Antibody replacements against holo-[acyl-carrier-protein] synthase

The target is holo-[acyl-carrier-protein] synthase from unclassified Candidatus Omnitrophota.

Target sequence: MKKNTSKKNPNQAIGIDIVEIKRLARVSKKWGRGFLDKVYTPRELSYANSKRFPYQHLAARFAAKEAIFKALGEVEDNFVGWKNVEILNDAYGKPLVVWHGTAEKVRKKRKLKDVVVSLSHTENYAVASAMLIF

Starting antibody Fv, numbered sequentially along each chain: VH: QVQLVESGGGVAQPGRSLRLSCAASGFNFSNYVMHWVRQAPGKGLEWVAGIFFDGSEKYYTDSVKGRFTISRDNSRSTLYLDINSLRAEDTAVYYCARFSFGKLDLALDLWGLGTLVTVSS VL: DIQVTQSPSSLSAFVGDRVTITCRASQGIDNFLNWYQQKPGRAPKLLISSASKLQRGVPSRFTASGSGTHFTLTISSLQPEDFATYYCQQTYSESSEAFGGGTKVDIK

This is the structural model for those sequences.
């Protein structure tokens, strides 16, 4: 006799990503504005370029976008586009996620209530974690 | 489903022209750099051409410069290769391939099945 | 232009053998090297990116290493489905994407 199973919906999803800063720098030099403008918003580029070590901040934002894509699980790494998941800072310097375009549609379809992102980097690596709350 | 499907191959005489097409489905085509890679019968892979996300930059291997034109139509999720002044050495299977920046892989992570171009006199 | 040279061009091996394929770059390319597998009549399949990063669904018997100018792909215990041609590819150059000449792995 088959048993009816209740639908299990996770209330949270987590993603983590690590980015080699020198690899991002090389990719940025090789592919130039074509890559940078595809991945980063003008606000993200302006913020990173105002810093002493821009590639650390660009790598952290790339890692954050990738961590969010992993946490979404049902979307290929760049299906919604990196630029559509904008990583900013709030007044206290905490990472803040702004959703655009197709990423906004996915956020609404998945009924995402909140996203929490944490960033860190060393000289060589940037790491990000993202928790999506539904 | 995520796929690439090439078409437009066939038999042609030297000096003639062909247009190859590659239809993409199941993913956002405009988020990817696209490449053409060819393989002559019994030979290795040869990169032919690449095109940026918006078509703004195009790159070609030396042997096809001036004869081949890569292009894309993002509204139709389609990649093209216009092959002019065909030569016998252009005989190959032509693959459409997706180039991914995801996780900074920089790799051809999706390939079509290829379309055969045969140049014979 | 950056050239990549693959060796050997072909080899014959028994099931269960350990197989190593080498790719050498004409100049330093850091970890900008990929490995592909191609079976007869099929499109290539990405195995390894970034010199050593195993792609999803690729068996753990495949490993790769290297940096700079010297790179290897190793199959620790060759299986029947591993008989194929293997290609390396450099992605360091600003103007081209170059493949190695290939290594055909045959059963024998």
């Amino acid at each position: 006799m088959k048993k009816n199973t209740s639908k299990k919906n996770p209330n949270q999803a987590i993603g983590i990503d690590i980015v080699e800063i020198k690899r991002l720098a090389r990719v940025s030099k090789k592919w130039g504005r074509g890559f940078l403008d595809k991945v980063y918003t003008p606000r993200e580029l302006s913020y990173a370029n105002s810093k002493r070590f821009p590639y650390q901040h660009l790598a952290a934002r790339f890692a954050a976008k990738e961590a969010i894509f992993k946490a979404l699980g049902e979307v290929e790494d760049n299906f919604v586009g990196w630029k559509n998941v904008e990583i900013l800072n709030d007044a206290y310097g905490k990472p803040l996620v702004v959703w655009h375009g197709t990423a906004e549609k996915v956020r609404k379809k998945r009924k995402l209530k909140d996203v929490v992102v944490s960033l860190s980097h060393t000289e060589n690596y940037a790491v990000a974690s993202a928790m999506l709350i539904f | 489903q995520v796929q690439l499907v090439e078409s437009g191959g066939g038999v042609a005489q030297p000096g003639r022209s062909l247009r190859l097409s590659c239809a993409a489905s199941g993913f956002n085509f405009s988020n990817y750099v696209m490449h053409w890679v060819r393989q002559a019968p019994g030979k290795g892979l040869e990169w032919v051409a690449g095109i940026f996300f918006d078509g703004s930059e195009k790159y070609y291997t030396d042997s096809v410069k001036g004869r081949f034109t890569i292009s894309r139509d993002n509204s139709r999720s389609t990649l093209y290769l216009d092959i002019n002044s065909l030569r016998a050495e252009d005989t190959a299977v032509y693959y459409c391939a997706r180039f991914s920046f995801g996780k900074l892989d920089l790799a051809l992570d999706l390939w079509g099945l290829g379309t055969l171009v045969t140049v014979s006199s | 232009d950056i050239q990549v040279t693959q060796s050997p061009s072909s080899l014959s091996a028994f099931v269960g053998d350990r197989v190593t394929i080498t790719c050498r770059a004409s100049q330093g390319i850091d970890n900008f090297l990929n490995w592909y597998q191609q079976k007869p009549g099929r499109a290539p399949k990405l195995l390894i990116s970034s010199a050593s990063k195993l792609q999803r669904g690729v068996p753990s018997r495949f490993t790769a290493s290297g940096s700079g100018t010297h790179f290897t792909l190793t199959i620790s215990s060759l299986q029947p489905e591993d008989f194929a041609t293997y290609y390396c590819q450099q992605t360091y150059s600003e103007s081209s994407e170059a493949f190695g000449g290939g290594t055909k792995v045959d059963i024998k």

Nothing here is measured; all structures and effects on binding are a model's predictions.

Problem: Heavy-chain Glu57 has no steady target contact, while heavy-chain Phe101 in CDR-H3 lies against target Val27, Trp31, Phe35 and Trp82. How is binding affected by Glu57Gln + Phe101Leu?

Solution: Positively, the model predicts, and this mutant becomes the template for further replacements. Leu101 keeps the aromatic partners but loses Val27, Gln57 grazes target Trp31 and Gly34, and heavy-chain Val33 and Phe53 now meet Trp31. The smaller leucine may let its neighbours settle closer, though neither replacement can be credited alone.

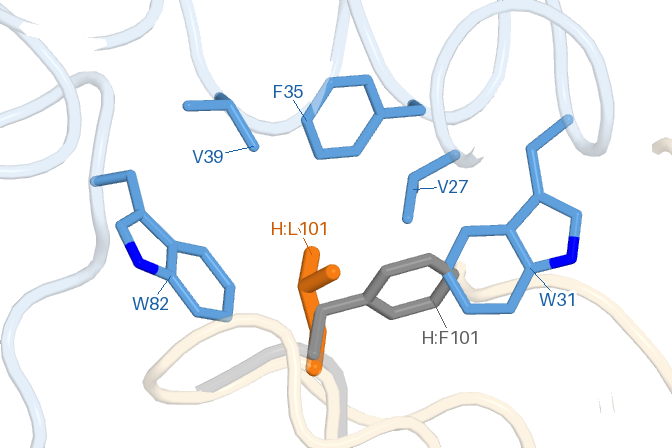
Heavy-chain Phe101Leu, old side chain gray and new orange, with target Val27, Trp31, Phe35 and Trp82 in blue. Throughout, dashed lines are the polar contacts of just the one model drawn; some don't hold up in repeat predictions, and the text doesn't count them.

Problem: Heavy-chain Gly102 only brushes target Glu66 and Trp82. If the budget covers only mutants that improve binding, does Gly102Arg qualify?

Solution: It qualifies; predicted binding goes up, and Arg102 joins the template. It forms a salt bridge with target Glu66 and rests against Phe69, Phe79 and Trp82. Arginine probably fills an empty space, offering length to the aromatic rings and charge to the acid.

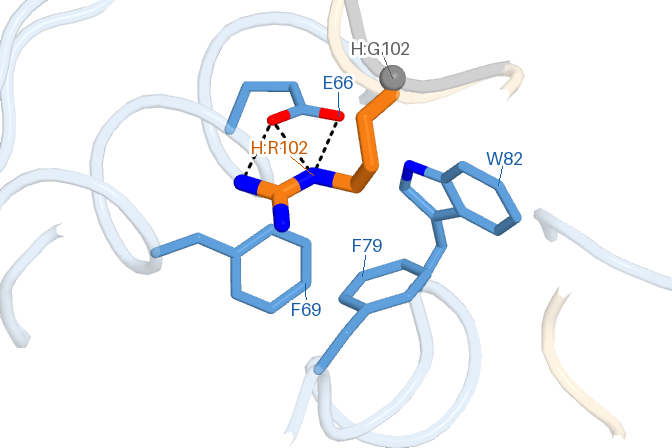
Heavy-chain Gly102Arg with target Glu66, Phe69, Phe79 and Trp82.

Problem: Heavy-chain Lys103 leans on target Glu66 and hydrogen-bonds to it through its backbone. Would Lys103Gly outcompete the template for the target?

Solution: Plausibly not; they look evenly matched in the model, so the template stays. Glycine keeps the backbone bond, suggesting that the lysine side chain adds little.

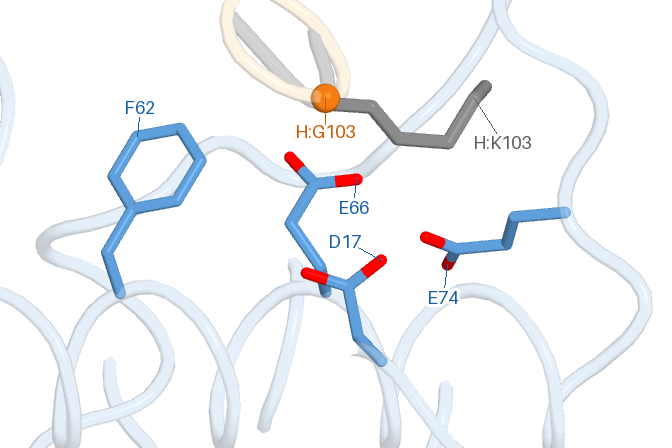
Heavy-chain Lys103Gly with target Asp17, Phe62, Glu66 and Glu74.

Problem: In the template, heavy-chain Gln57 hydrogen-bonds to the backbone of target Trp31, and light-chain Asp30 forms a salt bridge with target Lys22. How is binding affected by heavy-chain Gln57Trp + light-chain Asp30Trp?

Solution: It isn't, really, by prediction, and neither is kept. Trp57 lies on target Trp31, and Trp30 on target Lys22 and Arg26. The added surface may merely repay the lost polar bonds.

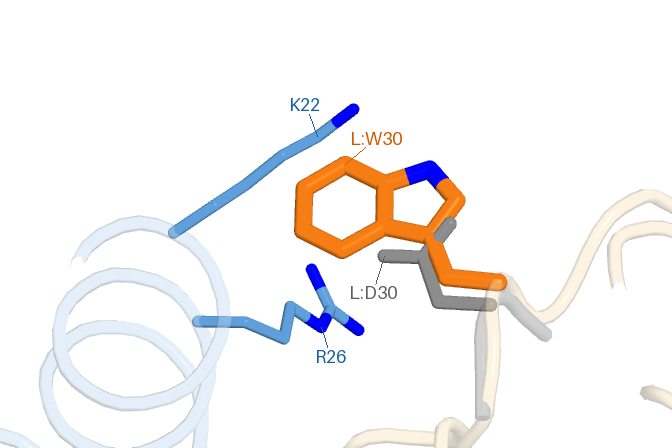
Light-chain Asp30Trp with target Lys22 and Arg26.

Problem: Light-chain Arg56 makes no lasting contact with the target. Does Arg56Lys earn a place in the budget?

Solution: It doesn't; predicted binding is flat. Lysine finds no steady partner either, as one might expect of a conservative swap away from the interface.

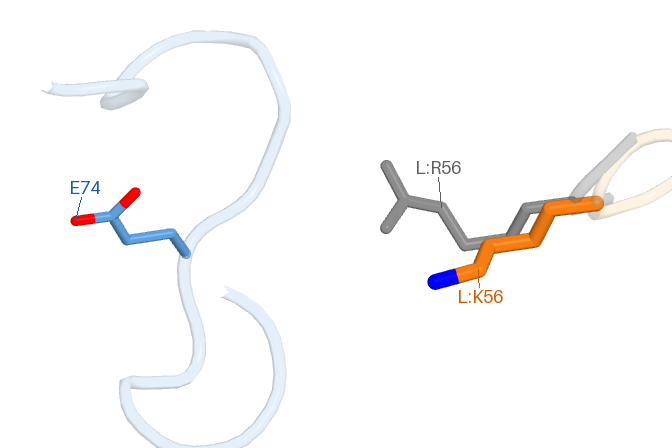
Light-chain Arg56Lys with target Glu74.

Problem: Light-chain Tyr92 rests on target Arg26 and hydrogen-bonds to it through its backbone. Would Tyr92Asp outcompete the template?

Solution: Plausibly not; the model rates them about equally. Asp92 gains a salt bridge to Arg26 while light-chain Glu94 loses its own, so the arginine seems just to change partners.

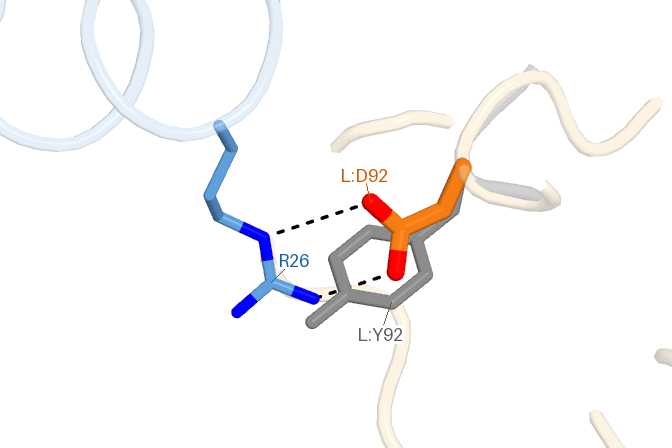
Light-chain Tyr92Asp with target Arg26.

Problem: Heavy-chain Phe99 touches target Trp31, and the backbone of heavy-chain Asp105 hydrogen-bonds to target Arg23. How does binding respond to Phe99Tyr + Asp105Glu?

Solution: Hardly at all, in the prediction, and the template stands. Both contacts survive, which may be why, although Glu105 sits near the like charge of target Glu76.

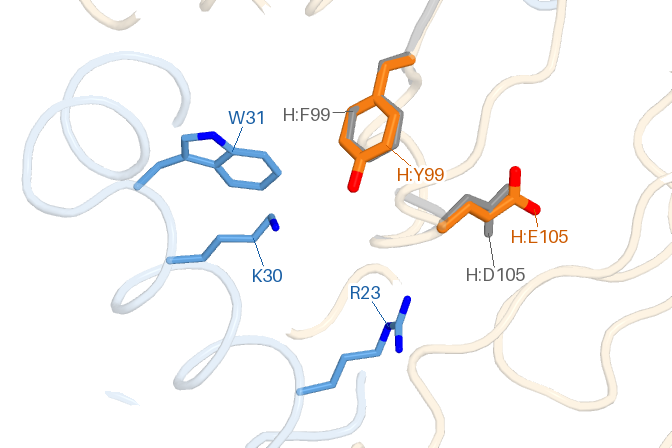
Heavy-chain Phe99Tyr + Asp105Glu with target Arg23, Lys30 and Trp31.

Problem: Light-chain Tyr92Ser removes the ring that lies against target Arg26. Does it qualify as an improvement?

Solution: It doesn't; computed binding is level. Ser92 hydrogen-bonds to Arg26, which apparently accepts a small polar partner as readily as a ring.

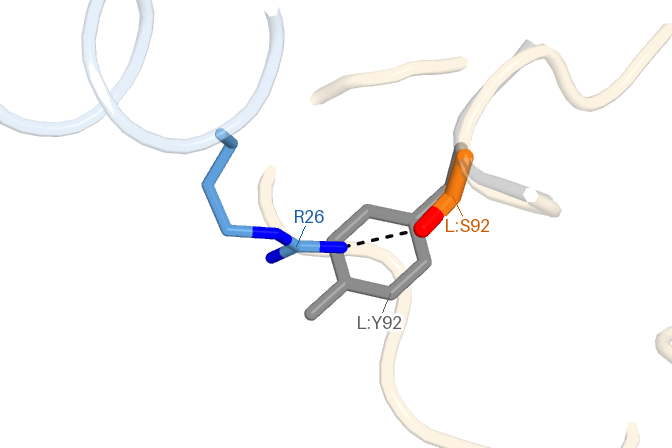
Light-chain Tyr92Ser with target Arg26.

Problem: Heavy-chain Leu104 nestles among target Arg23, Leu24 and Phe62, its backbone bonded to Arg23. Would Leu104Tyr outcompete the template?

Solution: No, it is predicted to lose, so leucine stays. Tyr104 keeps the backbone bond and Phe62, reaches target Val19 and hydrogen-bonds to the backbone of target Ile18. However, it no longer sits snugly against Arg23 and Leu24, and heavy-chain Lys103 loses its backbone bond to target Glu66. The longer side chain probably shifts the loop, costing more than its new contacts return.

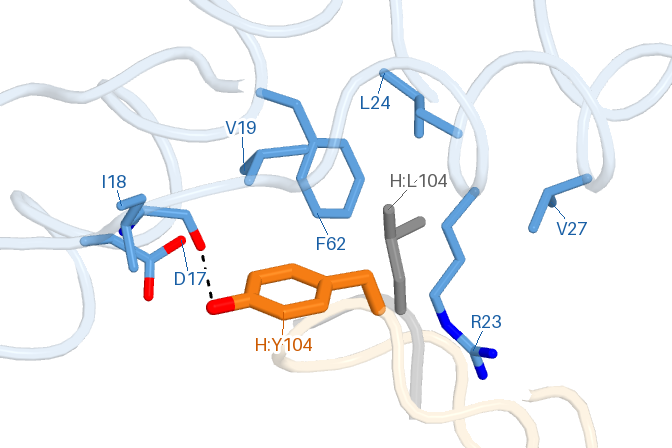
Heavy-chain Leu104Tyr with target Ile18, Val19, Arg23, Leu24 and Phe62.

Problem: Heavy-chain Leu101 contacts target Trp31, Phe35 and Trp82, and the backbone of light-chain Ser93 hydrogen-bonds to target Lys30. How is binding affected by Leu101Val + Ser93Pro?

Solution: It isn't, really, according to the model, and both are dropped. Val101 loses Phe35, while Pro93 trades the hydrogen bond for close contact with target Arg26, Val27 and Lys30. Their effects may cancel, or both may be small.

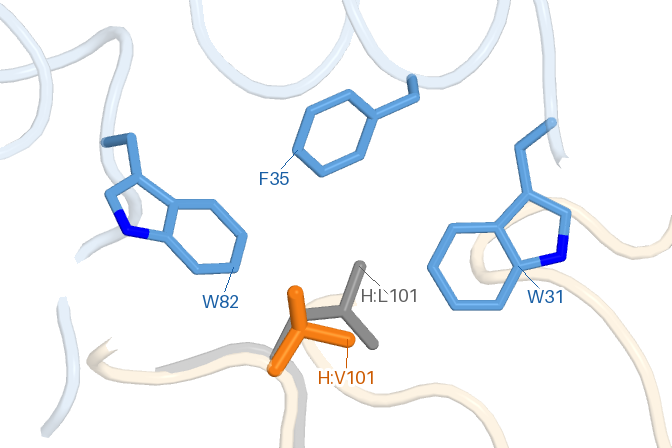
Heavy-chain Leu101Val with target Trp31, Phe35 and Trp82.

Problem: Heavy-chain Gly26 skims target Asp77, and light-chain Asn31 hydrogen-bonds to target Glu20 and Arg23. Is Gly26Thr + Asn31Lys worth the budget?

Solution: It isn't; predicted binding is flat. Thr26 still only skims Asp77, and Lys31 gives up the bonds and just grazes Arg23. New links elsewhere, including a salt bridge from heavy-chain Arg98 to target Asp77, may compensate.

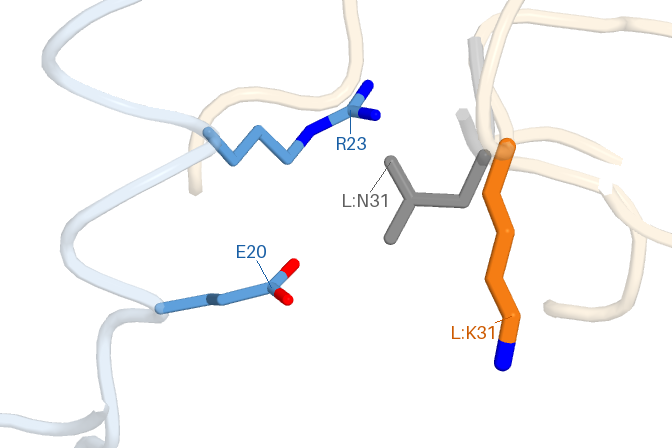
Light-chain Asn31Lys with target Glu20 and Arg23.

Problem: Light-chain Ser50 hydrogen-bonds to target Arg23. Would Ser50Gln beat the template?

Solution: Plausibly not; the prediction is roughly a tie. Gln50 lies against Arg23 without the hydrogen bond, apparently an even trade.

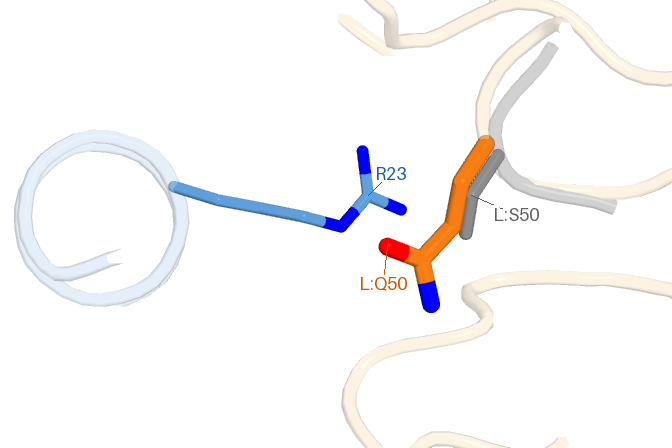
Light-chain Ser50Gln with target Arg23.

Problem: Heavy-chain Leu101 sits among target Trp31, Phe35 and Trp82. How is binding affected by Leu101Tyr?

Solution: Negatively, the model predicts, and the template keeps leucine. Tyr101 retains these partners and even hydrogen-bonds to Trp82, but heavy-chain Asn31 loses its bond to target Phe79, heavy-chain Tyr32 leaves Phe79, and heavy-chain Phe52 leaves Phe35. The bulky ring may push the surrounding loops out of place.

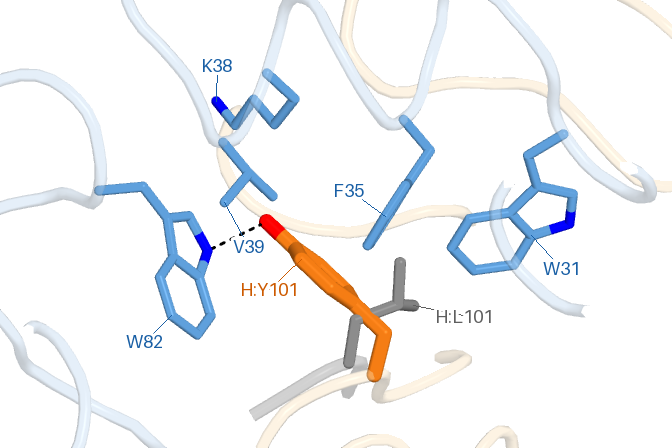
Heavy-chain Leu101Tyr with target Trp31, Phe35, Lys38 and Trp82.

Problem: Light-chain Tyr92 meets target Arg26 with both ring and backbone. Does Tyr92Phe qualify for the budget?

Solution: It doesn't; modelled binding holds steady. Phe92 preserves both interactions, so the hydroxyl looks dispensable.

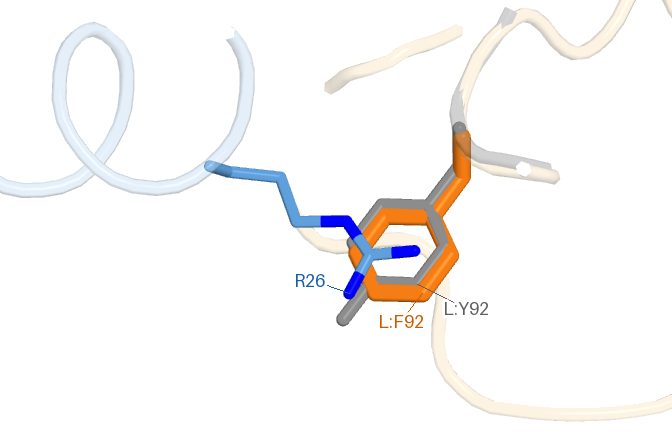
Light-chain Tyr92Phe with target Arg26.

Problem: Light-chain Ser96 makes glancing contact with target Lys30. Would Ser96Phe outcompete the template?

Solution: Plausibly not; they are computed to be evenly matched. Phe96 finds no steady hold on the target. Some contacts shift elsewhere, without clearly explaining the tie.

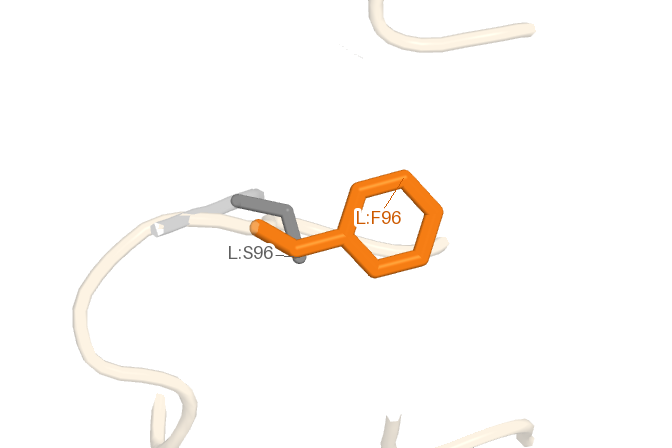
Light-chain Ser96Phe, with no target residue near enough to draw.

The best design carries heavy-chain Glu57Gln + Phe101Leu + Gly102Arg. It is predicted to bind far better than the starting antibody, and its interface is modelled with confidence.

Final sequence: VH: QVQLVESGGGVAQPGRSLRLSCAASGFNFSNYVMHWVRQAPGKGLEWVAGIFFDGSQKYYTDSVKGRFTISRDNSRSTLYLDINSLRAEDTAVYYCARFSLRKLDLALDLWGLGTLVTVSS VL: DIQVTQSPSSLSAFVGDRVTITCRASQGIDNFLNWYQQKPGRAPKLLISSASKLQRGVPSRFTASGSGTHFTLTISSLQPEDFATYYCQQTYSESSEAFGGGTKVDIK

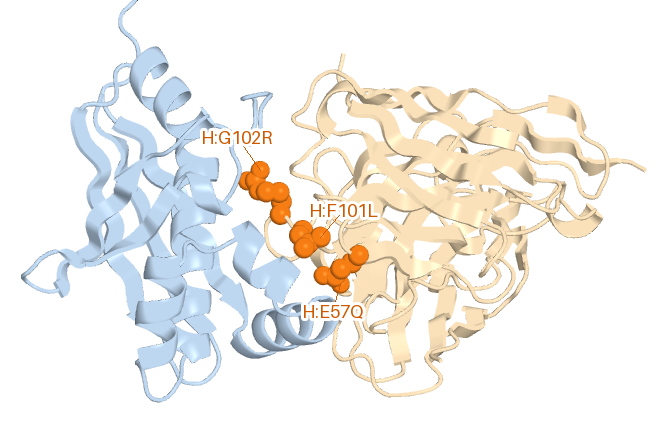
The final complex, target pale blue and antibody pale orange, with side chains that differ from the start as orange spheres.

The predictions favor a CDR-H3 fitted closely to the target's hydrophobic surface. At heavy-chain 101, that means a moderate aliphatic side chain such as leucine against target Trp31, Phe35 and Trp82. At heavy-chain 102, it means a long, positive arginine that pairs with target Glu66 and lies along Phe69, Phe79 and Trp82. At heavy-chain 104, leucine suits target Arg23, Leu24 and Phe62. Backbone hydrogen bonds from heavy-chain 103 to 105 accompany these contacts, while heavy-chain Phe52, Tyr59 and Phe99 surround target Trp31.

The light chain faces target Arg23, Arg26 and Lys30 and appears more tolerant: its position 92 accepts aromatic, acidic or small polar side chains with little predicted change. The predictions give no reason to add bulk there. They disfavor tyrosine at heavy-chain 101 or 104, where a new hydrogen bond comes with the loss of neighbouring contacts.